# A nanobody against an eL8/eL30/eS12/Gadd45 domain protein

The target was a ribosomal protein eL8/eL30/eS12/Gadd45 domain-containing protein from *Halolactibacillus alkaliphilus*.

Target sequence: MSNEQKILNLVGLATRARCAVFGEDQILKTIRNKEAKLVLLASDIGANTGKTLTDKSIYYGIPCRTFVEEAQLSQAVGKSRRVAVAITDAGFAKKMLSLLD

Starting nanobody (VHH): QVQLVETGGGLVQAGGSLRLSCAASGSTSSTVAMGWFRQAPGKEREFVATIRRSDGRTYYADSVKGRFTISRDNGKNMVYLQMHSLKPEDTAIYYCAAIQLDSRRPYTTKEYWGQGTQVTVSS

Predicted structure:
């Protein structure tokens, strides 16, 4: 199993465990309130949203990573049009980071 | 690679002050922000303050706003945390952080950490 597929499976698990947050406004809230432990961005995210989420992650010291495209992310979580996700559980975030880095 | 070395920690009575320093060395040109985080025993590491390299804009955790001030030197490789009105709840290991952008992947950060300096606030 590739690292990308392992990470997608973990995002699916985190979503079912209510440890994943979607939507730009909601993700920004989790960054500001320090609940976000990792921000994952689709590689085809639009420039404005990508910059906004990255800048906010930098200011609060939240790891930020680009990996798969929107279609793969959306399918892993059983949703559509998902270009970004914040992981709010430290255990999930640590495991995902070990595979990304 | 970036190396970060913290100094200035120690024991202080409640209401007292300390100044922490962090020296960054190595490949610092892609650093976009530096900051301080802390970890108390049995707790997760938490954000304290950051300073943006380009213009010096600062961000603070609510728990330290008004009491702590982050600043930097003219060369932007030294960052400081001036702490006033210290409380026992500020007791923690304080870590310096440098946040860089990865030049090869868009919207990807790299996070570098120092080894930490202990701050203990006694009542």

Residues are numbered sequentially along each chain, without an antibody numbering scheme. The site comprised a target helix bearing G50, T54, I58 and Y59, a turn at G61 to P63, and a strand from C64 to T66. The nanobody's CDR3 lay along the strand and against the helix, while CDR2 and the framework covered the helix's end.

All structures and binding outcomes here were predicted, and none was tested experimentally. Mutations are in the nanobody, and each variant was compared with its parent, the best design up to that point.

## Around target I58

L101P replaced a CDR3 leucine that rested on target I58. The modelled interaction became weaker. Proline made no lasting contact, and binder T50 stopped packing against target Y59. The short ring probably reached the helix less easily than leucine.

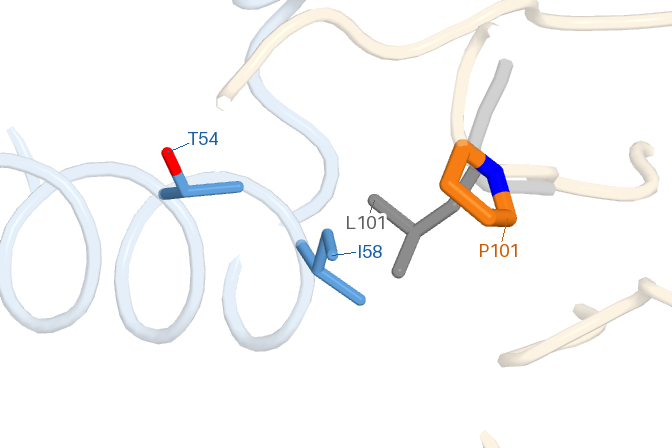
L101P beside target T54 and I58, with the old side chain gray, the new one orange and target residues blue. Each close-up shows one of several predicted models, with close polar atoms joined by dashes; some don't hold up in repeat predictions, and the text doesn't count them.

V32K changed a CDR1 valine that also leaned on target I58. This strengthened the modelled interaction, and the variant became the parent. Lysine kept the contact and formed no salt bridge, so its long aliphatic stem may have covered the isoleucine better while leaving the charge in solvent.

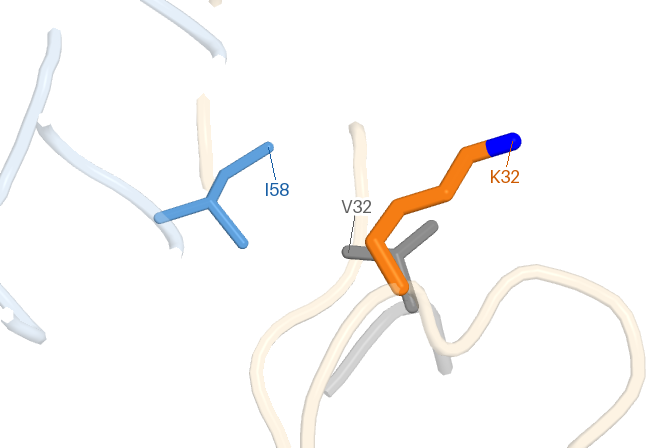
V32K with target I58.

L101P was tried again with K32 present, the leucine still lying against target I58. The modelled interaction was essentially unchanged, and the parent stayed. Proline now reached I58, although binder R52 lost its hydrogen bond to target Y59 and binder Y107 left target T54. Proline's cost thus seemed to depend on whether its surroundings let it meet the helix.

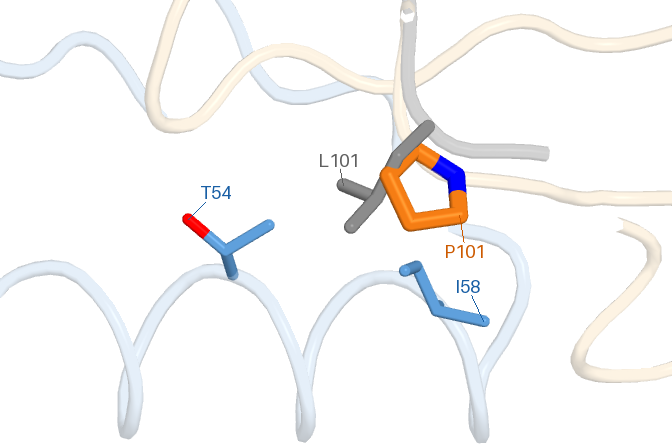
L101P in the K32 background, with target T54 and I58.

## Between the helix and the strand

A33F and T109Q came together. A33 in CDR1 only grazed target I58, whereas T109 in CDR3 packed against target I58 and C64 and hydrogen-bonded to C64 and R65, partly through its backbone. The modelled interaction was much weaker, and no reliable binding arrangement emerged. Either larger side chain could have crowded the interface, but their effects could not be separated.

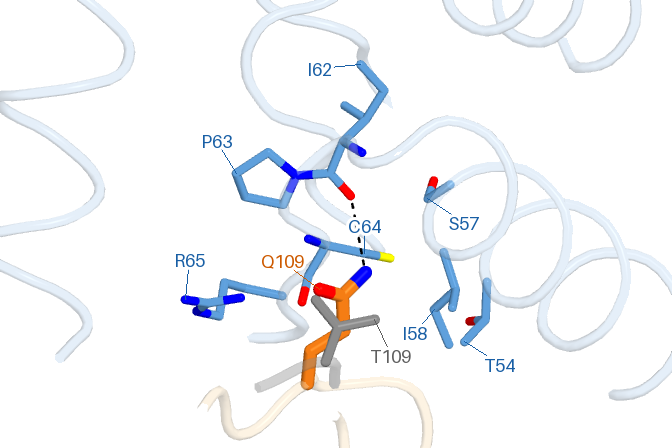
T109Q among target T54, S57, I58 and I62 to R65.

I99V shortened a CDR3 side chain that sat on target I58. The result was a weaker modelled interaction. Valine still touched I58, and binder Y107 and T108 even gained contacts with target T66. Losing a methyl group presumably loosened the hydrophobic fit.

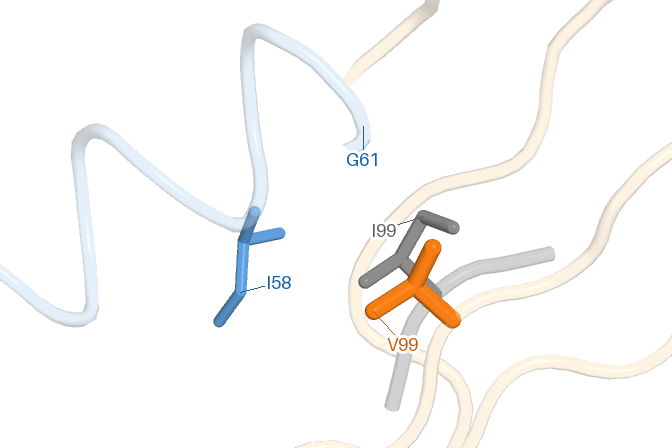
I99V with target I58 and G61.

Y107W enlarged the CDR3 ring nestled among target L41, I45, G50, K51 and T54. The modelled interaction held about level, and tyrosine was retained. Tryptophan occupied much the same patch, exchanging I45 for A47, while binder L101 lost touch with target I58. With no side chain on G50, the helix apparently had room for either ring.

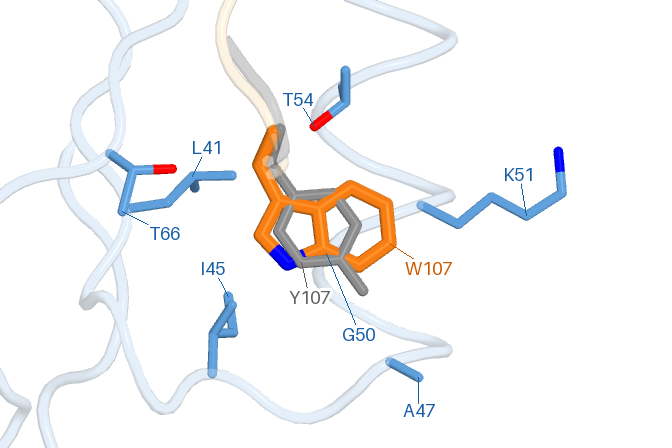
Y107W with target L41, I45, A47, G50, K51, T54 and T66.

T50S and Y107A trimmed both the CDR2 threonine that hydrogen-bonded to the backbone of target Y59 and that same CDR3 ring. Together they weakened the modelled interaction sharply. Neither replacement kept a stable contact, the nanobody shifted, and its F47 and Y59 lost their hold on target Y60, with F47 also leaving target K34. Removing the ring was a plausible cause, though T50S may have contributed.

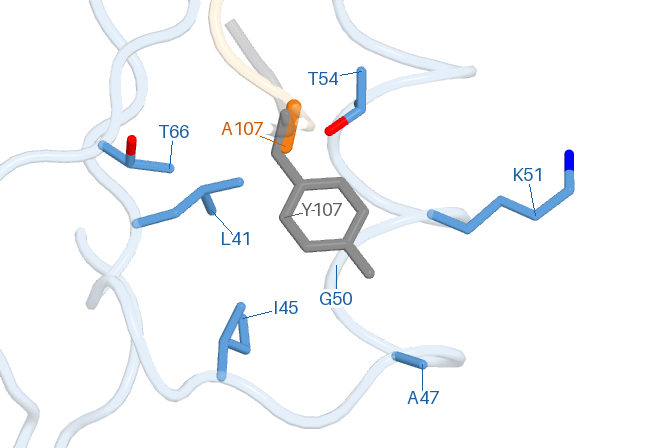
Y107A with target L41, I45, A47, G50, K51, T54 and T66.

## The strand and its flanks

T108S was paired with E111R in CDR3. T108 hydrogen-bonded to the backbone of target T66, while E111 lay on target P63 and formed a salt bridge with R65. The modelled interaction became far weaker, leaving no dependable model of the complex. Arginine might have been repelled by R65, and serine might have supported the loop less well, but neither was tested alone.

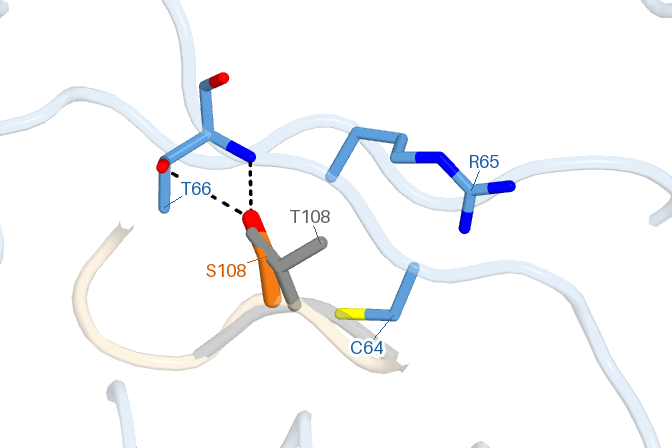
T108S beside target C64, R65 and T66.

I99T and R105G altered the isoleucine on target I58 and a CDR3 arginine that brushed target T66 and L100. This pair gave a weaker modelled interaction. Threonine stayed against I58, and glycine had no persistent partner. A smaller, more polar residue at 99 being unfavorable would agree with I99V, although glycine could also have loosened the loop.

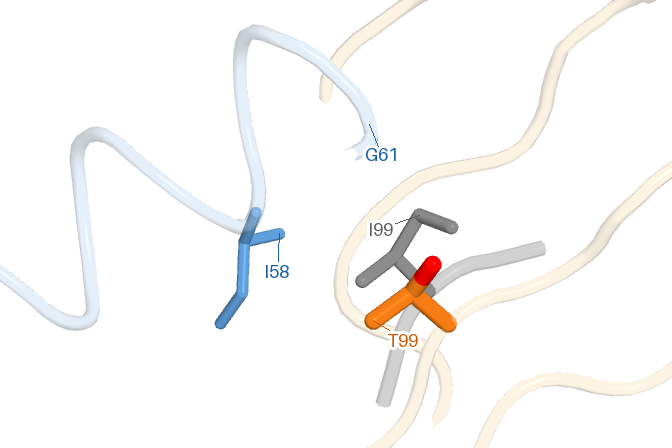
I99T with target I58 and G61.

P106D replaced a CDR3 proline whose backbone hydrogen-bonded to target T66. The modelled interaction weakened drastically, and the nanobody could not be placed with confidence. Aspartate can offer the same backbone carbonyl, so the likelier problem was the loss of proline's rigidity or the added charge.

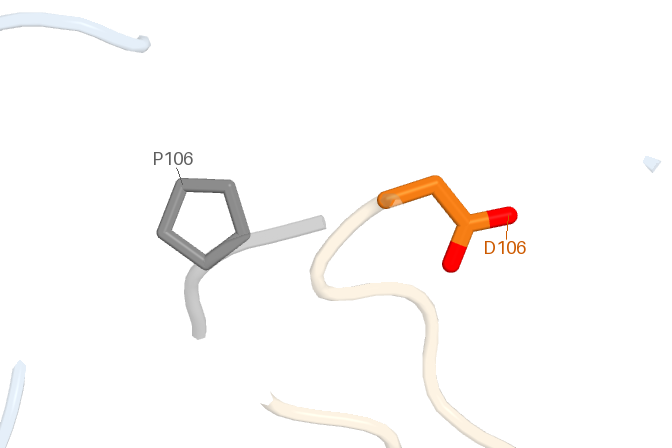
P106D laid onto the parent's pose, with no target residue close enough to draw.

## The helix end and the turn

R52S and E111F were introduced together. R52 in CDR2 both packed against and hydrogen-bonded to target Y59, and E111 still contacted target P63 and R65. The modelled interaction grew stronger, and both mutations passed into the new parent. Serine kept only the packing on Y59, while phenylalanine spread over target G61, I62 and P63. The salt bridge disappeared, as did binder T109's side-chain hydrogen bond to target R65 and binder Y107's contact with target K51. Covering the nonpolar turn may have outweighed those exposed polar contacts, but the gain could not be assigned to either mutation.

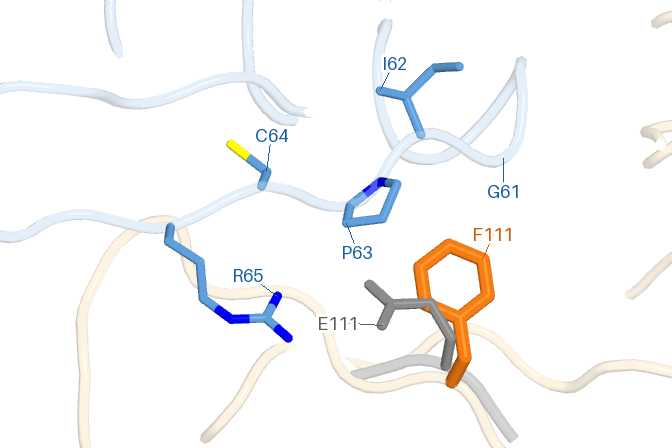
E111F with target G61, I62, P63, C64 and R65.

## The CDR loops across the site

T31V changed a CDR1 residue with no regular target partner. It made no appreciable difference to the modelled interaction and was not kept. Valine likewise stayed clear of the target, which probably explained the indifference.

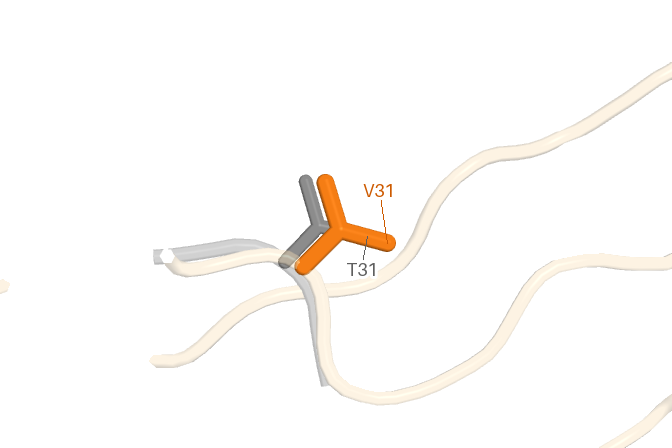
T31V, with no target residue close enough to draw.

T108G removed a side chain that by now only skimmed target C64, R65 and T66. A much weaker modelled interaction followed. Glycine lightly touched target T54, C64 and R65; binder Y107 gained contacts with target A47 and K51, and binder T50 lost its packing on target Y59. These changes hardly explained so large a drop, suggesting that threonine helped shape the loop.

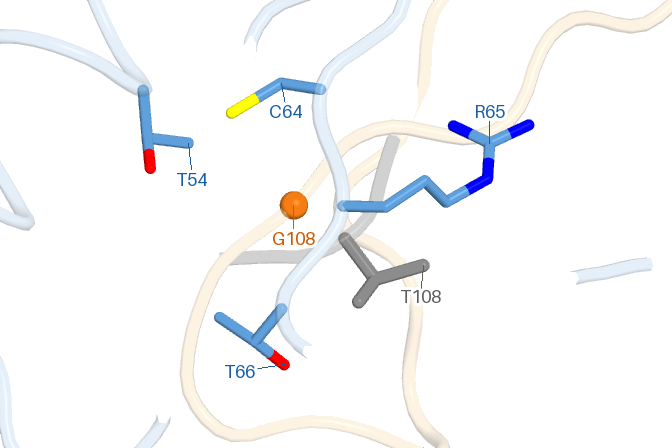
T108G with target T54, C64, R65 and T66.

S52V changed the CDR2 serine lying against target Y59. The modelled interaction came out stronger, making this variant the parent. Valine had the same partner, and its branched hydrocarbon probably suited the aromatic ring better than a small hydroxyl-bearing side chain did.

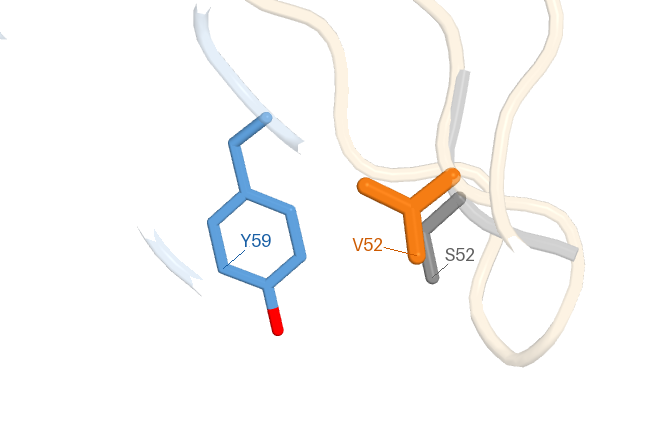
S52V with target Y59.

T108G was repeated with V52 in place, the threonine still just brushing target C64 to T66. The modelled interaction weakened, though less severely than before. Glycine's backbone hydrogen-bonded to target T54, and binder F47, R57 and T58 gained contacts around target Y59 and G61. However, CDR3 lost L101's contact with target I58, P106's bond to target T66 and Y107's packing on target L41. This again pointed to a loop that sat differently without threonine.

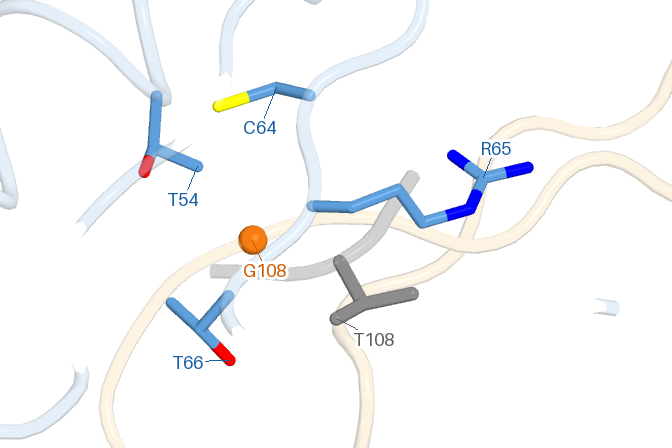
T108G in the V52 background, with target T54, C64, R65 and T66.

S103P placed proline at a CDR3 position that made no sustained target contact. The modelled interaction stayed much the same, so serine remained. Proline found no partner either, and the loop seemed simply to tolerate it.

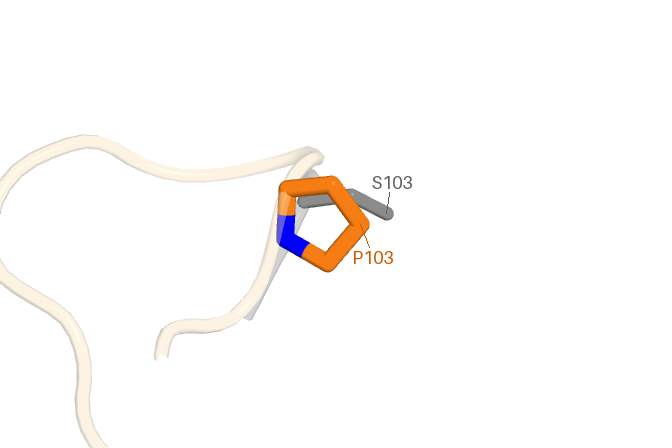
S103P, with no target residue close enough to draw.

Y59S removed the binder's CDR2 ring that packed against target Y59 and Y60. That left the modelled interaction weaker. Serine still touched both tyrosines, and binder T58 gained a backbone hydrogen bond to target Y59, but the small side chain probably buried much less of their surface.

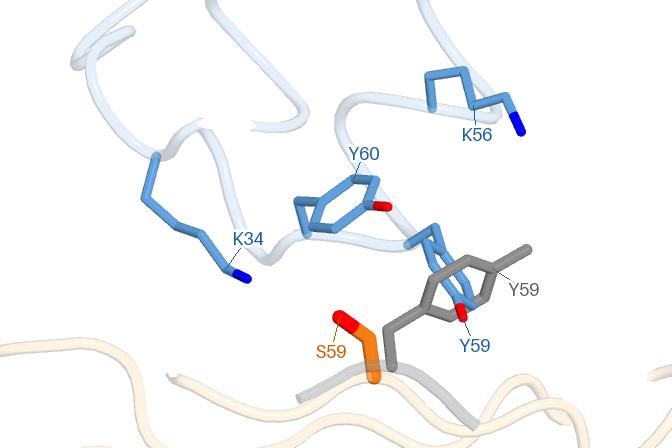
Binder Y59S with target K34, K56, Y59 and Y60.

## The interface as a whole

The best design carried V32K, R52V (by way of serine) and E111F. Its modelled interaction was far stronger than the starting nanobody's, and its interface was predicted with confidence.

Final nanobody: QVQLVETGGGLVQAGGSLRLSCAASGSTSSTKAMGWFRQAPGKEREFVATIVRSDGRTYYADSVKGRFTISRDNGKNMVYLQMHSLKPEDTAIYYCAAIQLDSRRPYTTKFYWGQGTQVTVSS

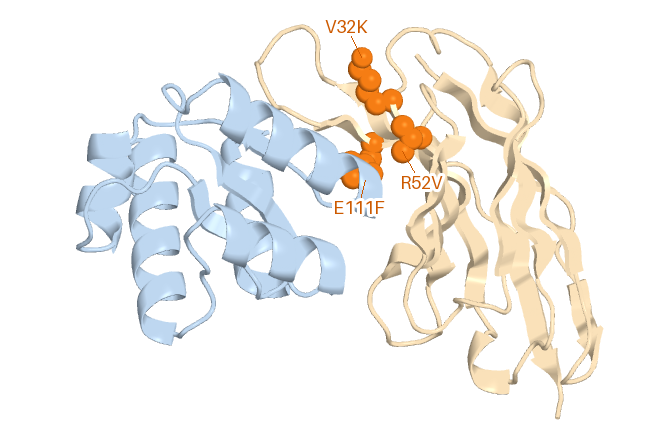
The final complex, with the target pale blue, the binder pale orange and side chains that differ from the start as orange spheres.

The predictions favored nonpolar cover for the target's helix and turn. Target I58 was best served by binder I99 and L101 together with K32, probably through its stem. Target Y59 and Y60 favored a tyrosine at binder position 59 and valine over serine at 52, with binder F47 and T50 alongside. The patch around target G50 accepted tyrosine or tryptophan at 107. The turn at G61 to P63 accommodated F111, although that mutation was only tested together with R52S.

Along the target strand, the predictions favored keeping binder P106, T108 and T109, which appeared to set up backbone hydrogen bonds with target C64 to T66. They argued against aspartate at 106, glycine at 108, smaller side chains at 59 or 99, and proline at 101, which was neutral at best. The pairs A33F/T109Q, T50S/Y107A and T108S/E111R were also strongly disfavored, while the substitutions at 31 and 103, away from the target, offered no predicted gain.